User: The target is an excisionase family DNA-binding protein from candidate phyla bacteria: MATAKPHKVLAAGDVAKLLGVSYQYIDKLAQEGKLPFQQTSSGRIFLEEDVMAFKRKRDQKAKRDPRIKLRRRAKQG
The starting antibody Fv is: VH: QVQLVQSGAEVRKPGASVKVSCKASGDTSSVYFISWVRQAPGQGLEWMGSILLVLGLPAYAQKFQGRVTITADESTSTAYMELSSLRSEDTAIYYCARLELSKRKMDSWGKGTLVTVSS VL: DIQMTQSPSTLSASIGDRVTITCRASEGITIAVAWYQQKPGKAPKLLIYKATNLQSGAPSRFSGSGSGTDFTLTISSLQPDDFATYYCQQTFNGPLTFGGGTKLEIK
Where is the site?

Model: It spans target loop residues Lys8, Val9, Pro36 through Ser42, Ile45 and Leu47, plus helical Glu49 and Asp50. Every structure here is predicted, and every effect comes from comparing modelled interfaces, not from measurement. HC and LC mark the antibody's heavy and light chains, and unmarked residues are the target's. Numbering is sequential along each chain.

User: What do HC Leu52 to Phe and HC Ser102 to Thr do to the strength of the complex?

Model: The starting design has no reliable pose to read contacts from. The pair is predicted to weaken the complex. The variant is also unsettled, leaving no structural explanation, and the start remains the incumbent.

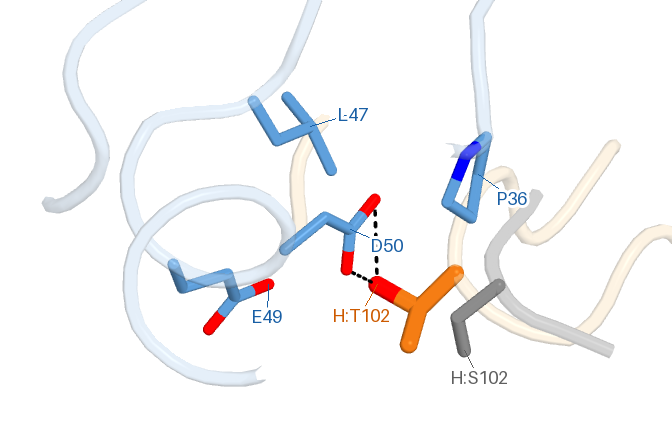
HC Ser102 to Thr, old side chain gray and new orange, with target Pro36, Leu47, Glu49 and Asp50 in blue. The close-ups each come from a single predicted structure, whose polar contacts are dashed; the discussion ignores those that don't recur across predictions.

User: How would HC Leu52 to Met and HC Leu101 to Arg change the interaction?

Model: Neither leucine has known partners yet. The mutations would weaken the predicted interaction, again without a dependable pose to show why.

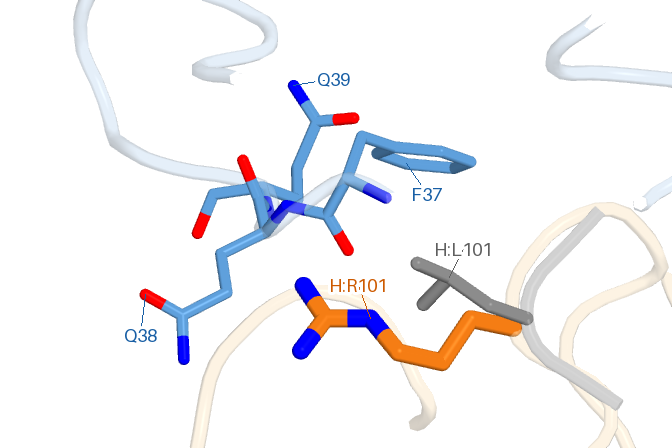
HC Leu101 to Arg near Phe37, Gln38 and Gln39, with the old binder laid onto the new pose.

User: Identify the impact of HC Ser29 to Phe and HC Leu99 to Tyr on binding strength.

Model: Their original contacts are likewise unknown. Predicted strength increases, making this the incumbent. A pose emerges, with HC Phe29 grazing Lys8 and HC Tyr99 grazing Gln38. The rings may help seat their loops, but such light contacts explain little.

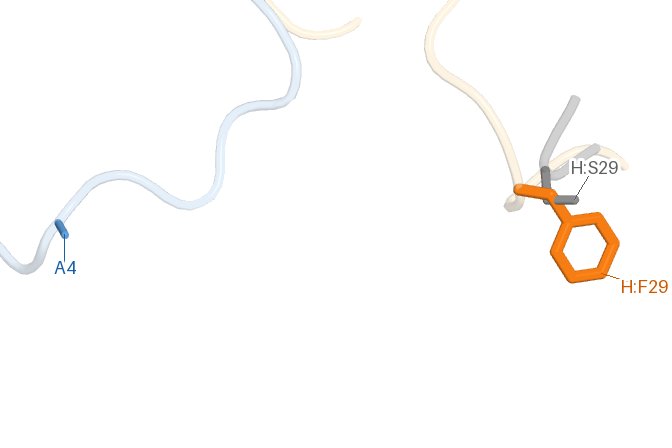
HC Ser29 to Phe beside Ala4.

User: What do HC Ser50 to Asp and HC Leu57 to Gly do to the complex?

Model: In CDR-H2, the serine brushes Gln38, and the leucine Ser42 and Ile45. The modelled complex becomes much weaker and loses its defined pose. Burying a charge or loosening the loop with glycine could be responsible.

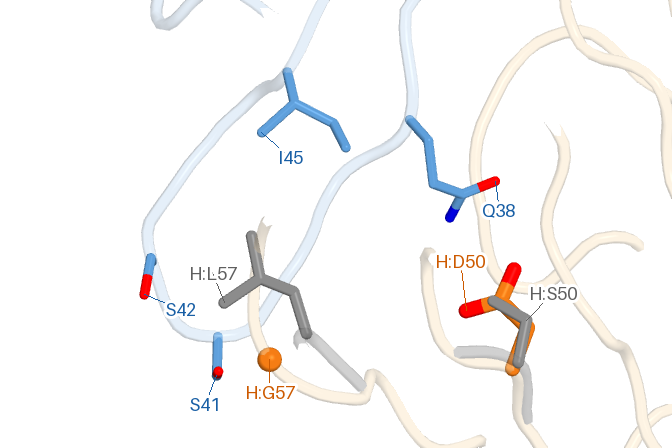
HC Ser50 to Asp and HC Leu57 to Gly, laid onto the earlier pose, near Gln38, Ser42 and Ile45.

User: How would HC Phe33 to His and HC Tyr99 to Lys change the interaction?

Model: The phenylalanine, in CDR-H1, rests against Gln38 and Ile45, while the tyrosine just reaches Gln38. Predicted binding would fall sharply. No clear pose survives, suggesting that this patch suits large aromatic rings better than more polar replacements.

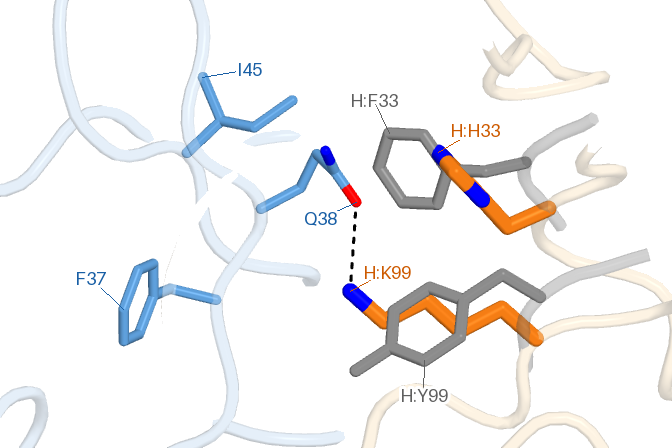
HC Phe33 to His and HC Tyr99 to Lys near Phe37, Gln38 and Ile45.

User: Identify the impact of HC Leu57 to Phe and HC Arg104 to Lys.

Model: The leucine skims Ser42 and Ile45, and the arginine, in CDR-H3, lies against Pro36. Computed binding strength decreases greatly, and the pose becomes uncertain. The ring may fit poorly, or lysine may fail to replace arginine's flat guanidinium group.

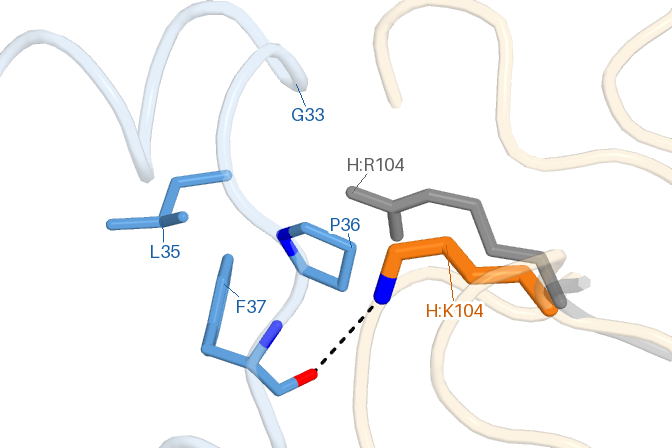
HC Arg104 to Lys near Gly33, Leu35, Pro36 and Phe37.

User: What do LC Asn93 to Ser and LC Leu96 to Gly do to the complex?

Model: In CDR-L3, the asparagine leans on Phe37 and the leucine grazes Gln38. The pair strengthens the modelled complex and is kept. LC Ser93 retains Phe37 and adds a backbone-to-backbone hydrogen bond with Gln39, while LC Gly96 has no steady partner. HC packing also rearranges. Smaller side chains may let the backbones approach each other.

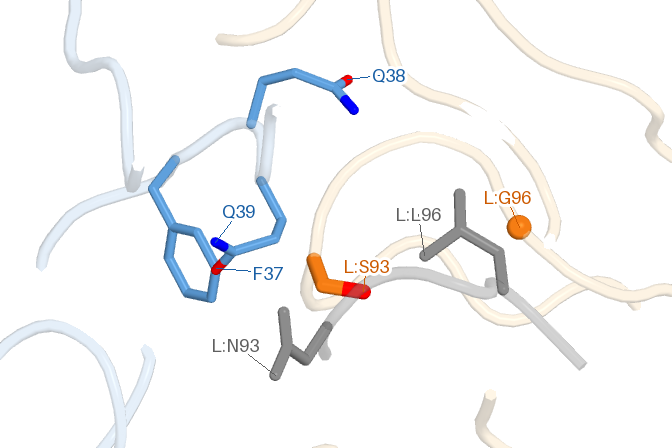
LC Asn93 to Ser and LC Leu96 to Gly near Phe37, Gln38 and Gln39.

User: How would HC Leu55 to Glu and HC Arg104 to Val change the interaction?

Model: The leucine covers Val9, while the arginine contacts Pro36 and hydrogen-bonds to the Gly33 backbone. The interaction is expected to weaken. Both packing contacts persist, but the hydrogen bond disappears. That loss, or a carboxylate beside nonpolar Val9, could account for it.

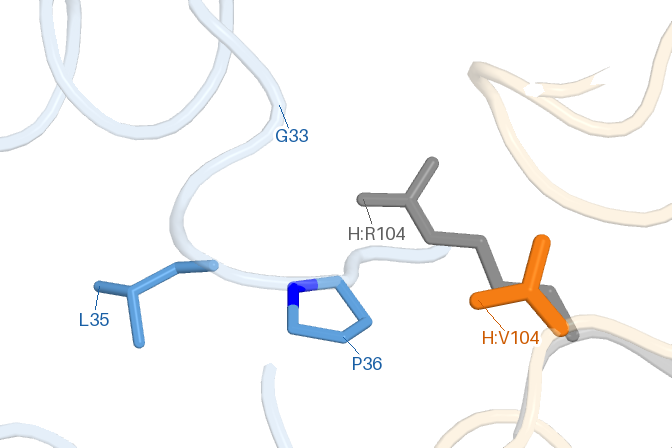
HC Arg104 to Val near Gly33, Leu35 and Pro36.

User: Identify the impact of HC Val31 to Ile.

Model: This CDR-H1 valine sits against His7 and Leu47. Predicted strength is essentially unaffected, so the incumbent stays. Isoleucine keeps only His7, while HC Phe29 loses Ala4 and HC Leu57 loses Ile45. The contacts don't explain why this costs so little.

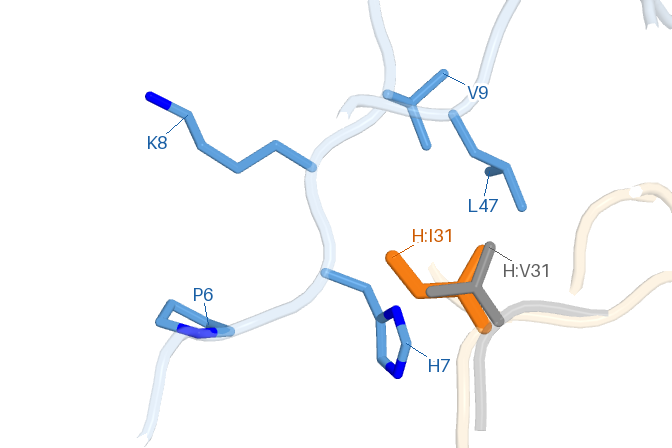
HC Val31 to Ile near His7, Lys8, Val9 and Leu47.

User: What do HC Tyr99 to Gly and HC Leu101 to Val do to the complex?

Model: The tyrosine lightly touches Gln38, and the leucine nestles among Pro36, Phe37 and Leu47. The predicted complex is far weaker, with no settled pose. Shrinking both probably removes packing and support from CDR-H3.

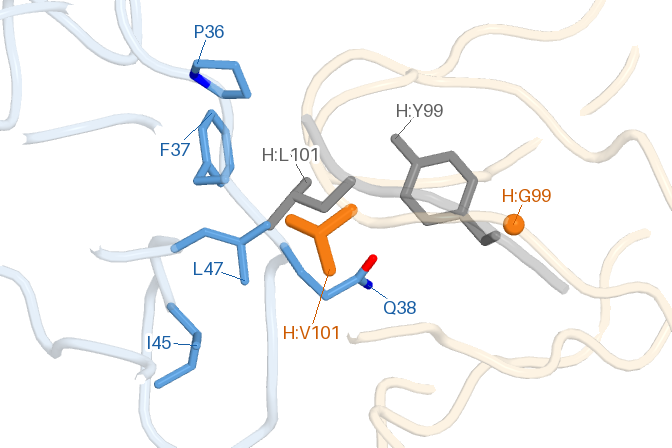
HC Tyr99 to Gly and HC Leu101 to Val near Pro36, Phe37, Gln38 and Leu47.

User: How would HC Pro58 to Tyr and LC Gly94 to Lys change the interaction?

Model: The proline skims Thr40 and Ser41, and the glycine Phe37 and Gln38. Modelled binding would weaken. HC Tyr58 packs against Ser41 and pairs with its backbone, and LC Lys94 meets Gln39, but HC Phe29 loses Ala4 and HC Leu52 loses Val9. Proline and glycine may preserve loop shapes worth more than the added contacts.

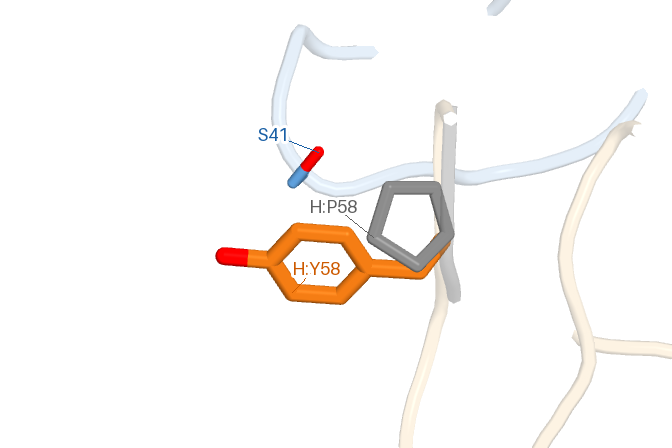
HC Pro58 to Tyr beside Ser41.

User: Identify the impact of HC Ser102 to Lys.

Model: This CDR-H3 serine hydrogen-bonds to Glu49 and Asp50. Predicted binding strength increases, and the mutation is carried forward. Lysine forms salt bridges with both acids and lies along Leu47 and Glu49, so charge complementarity is the likely reason. The pose also shifts: among other changes, the HC Pro58 backbone bonds to Ser41 and HC Leu101 leaves Pro36.

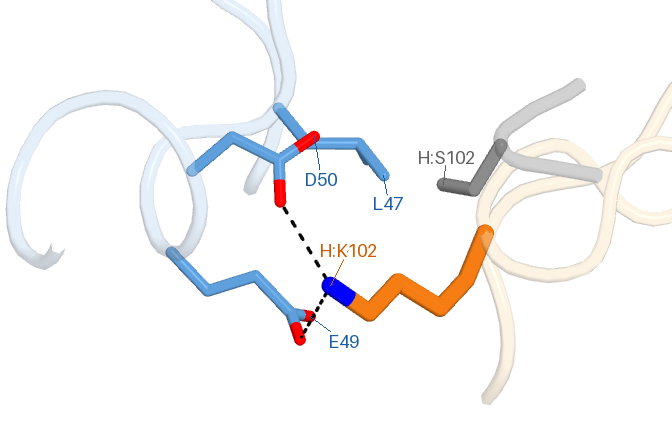
HC Ser102 to Lys near Leu47, Glu49 and Asp50, with the old binder laid onto the new pose.

User: What do HC Phe29 to Ile and HC Leu101 to Phe do to the complex?

Model: HC Phe29 currently has no steady partner, and HC Leu101 contacts Gln38 and Leu47. The modelled complex weakens greatly. HC Ile29 reaches Ala4 and His7, and HC Phe101 adds Phe37, Ile45 and Phe46. However, the pose moves, and HC Tyr99 and LC Thr91 lose their hydrogen bonds to Gln38, though LC Ser93 gains one. The larger ring may force a poorer overall fit.

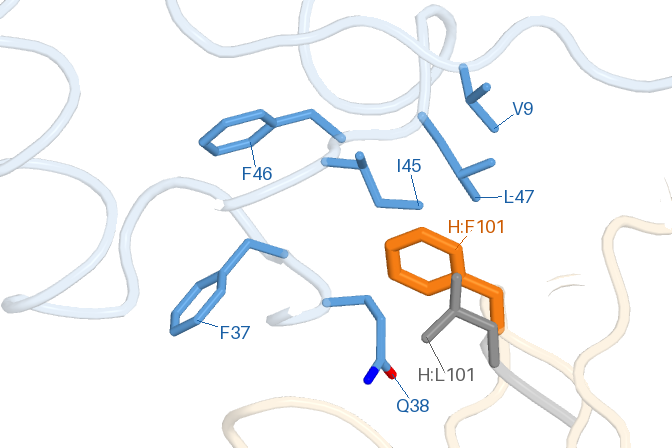
HC Leu101 to Phe among Phe37, Gln38, Ile45, Phe46 and Leu47.

User: How would HC Tyr99 to Leu change the interaction?

Model: The tyrosine hydrogen-bonds to Gln38. Restoring the starting leucine would weaken predicted binding. It makes no lasting contact, and LC Phe92 loses its packing with Gln39. This round isolates the tyrosine, whose reach and hydroxyl probably both help.

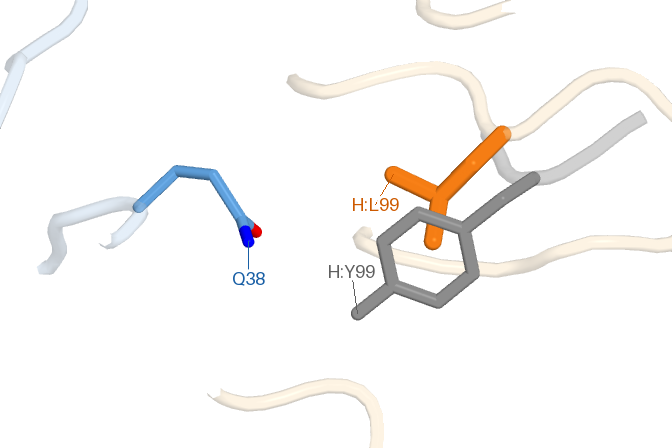
HC Tyr99 to Leu beside Gln38.

User: Identify the impact of HC Leu57 to Phe alone.

Model: The leucine now rests on Thr40 and Ser42. Computed binding strength decreases. Phenylalanine merely brushes Ser42, suggesting that a rigid ring follows this loop less closely.

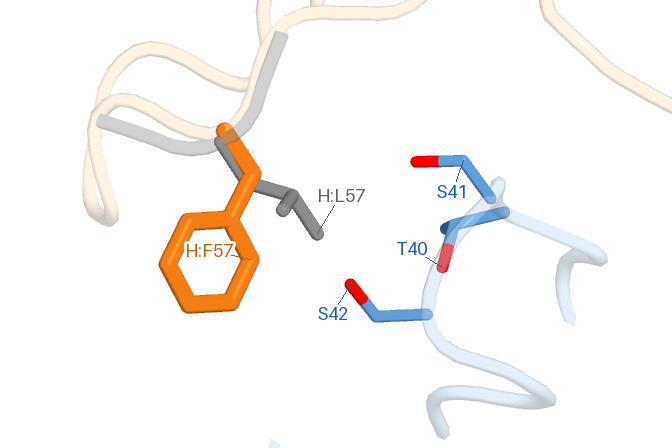
HC Leu57 to Phe near Thr40, Ser41 and Ser42.

User: What does LC Phe92 to Tyr do to the complex?

Model: The phenylalanine lies against Phe37 and Gln39, and its backbone bonds to Gln38. Nothing notable is predicted, so the incumbent stands. Tyrosine keeps these contacts and adds a backbone hydrogen bond with Gln39. The shared ring seems to matter more than the hydroxyl.

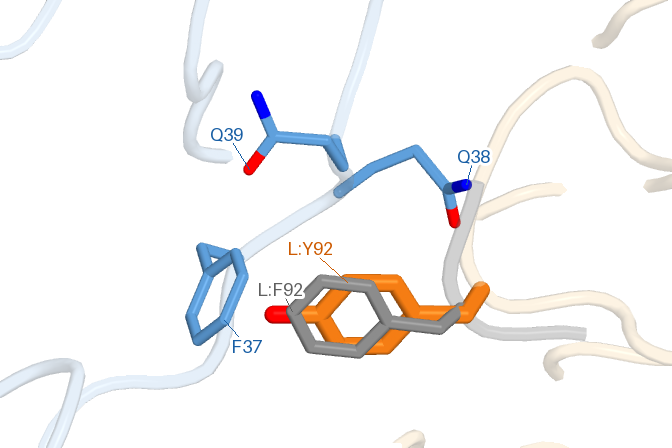
LC Phe92 to Tyr near Phe37, Gln38 and Gln39.

User: How would LC Thr30 to Glu and LC Thr91 to Leu change the interaction?

Model: LC Thr30, in CDR-L1, has no stable contact, while the LC Thr91 backbone bonds to Gln38. The pair would strengthen the predicted interaction, and both join the incumbent. LC Glu30 grazes Phe37, LC Leu91 keeps the bond, and HC Phe29 and HC Val31 gain contacts with Lys8. The benefit may be indirect and cannot be assigned to either mutation.

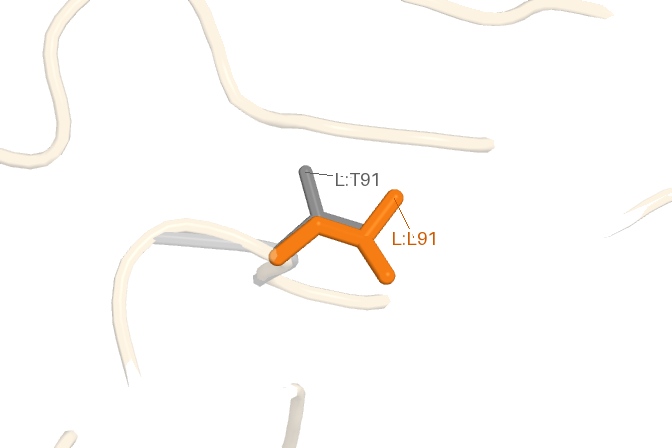
LC Thr91 to Leu, with no target residue close enough to draw.

User: Identify the impact of HC Val31 to Ile and HC Leu101 to Ile.

Model: The valine touches Lys8, Val9 and Leu47, and the leucine Gln38 and Leu47. Predicted strength decreases steeply. HC Ile31 trades Lys8 for His7, and HC Ile101 keeps its partners, but the pose shifts, separating HC Phe29 from Lys8, HC Val54 from Val9 and HC Leu57 from Ser42, despite gains elsewhere. HC Ile31 was tolerated earlier, which casts suspicion on beta branching at HC 101, although the incumbent has since changed.

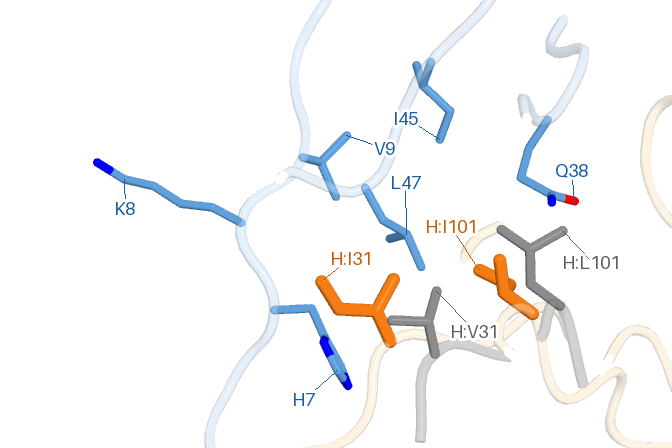
HC Val31 to Ile and HC Leu101 to Ile near His7, Val9, Gln38 and Leu47.

User: Which design is best overall?

Model: The incumbent from round seventeen: VH: QVQLVQSGAEVRKPGASVKVSCKASGDTFSVYFISWVRQAPGQGLEWMGSILLVLGLPAYAQKFQGRVTITADESTSTAYMELSSLRSEDTAIYYCARYELKKRKMDSWGKGTLVTVSS VL: DIQMTQSPSTLSASIGDRVTITCRASEGIEIAVAWYQQKPGKAPKLLIYKATNLQSGAPSRFSGSGSGTDFTLTISSLQPDDFATYYCQQLFSGPGTFGGGTKLEIK

It carries HC Phe29, HC Tyr99, HC Lys102, LC Glu30, LC Leu91, LC Ser93 and LC Gly96. Its interface is confidently modelled, and its predicted binding is far better than the start's.

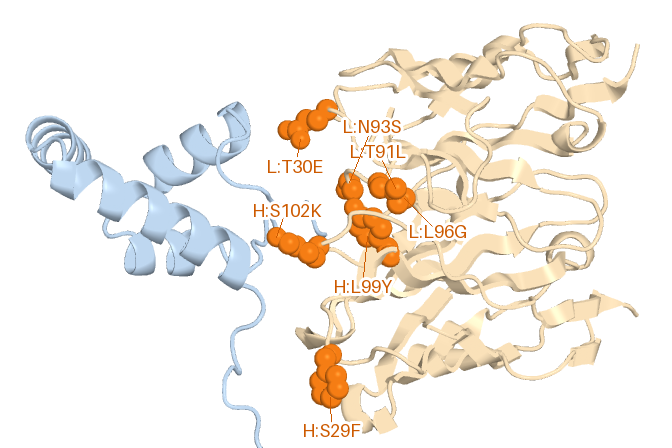
The final complex, target pale blue and binder pale orange, with mutated side chains as orange spheres.

User: What does this target want from a binder?

Model: The predictions favor surrounding Gln38 with hydrogen bonds, from HC Tyr99, HC Arg104 and the backbone of LC 91 and 92, and placing a long, positive side chain at HC 102 opposite Glu49 and Asp50. They favor aliphatic residues at HC 31, 54, 55 and 101 over Val9 and Leu47, with HC Leu57 and HC Pro58 along Thr40 to Ser42. Aromatic rings suit HC 33 and LC 92, and small residues, tested together, suit LC 93 and 96.

They disfavor leucine at HC 99 and phenylalanine at HC 57. On the weaker evidence of paired mutations, they also disfavor replacing HC Phe33, HC Leu101 or HC Arg104, putting acids at HC 50 or 55, and adding bulk that gains local contacts while breaking others.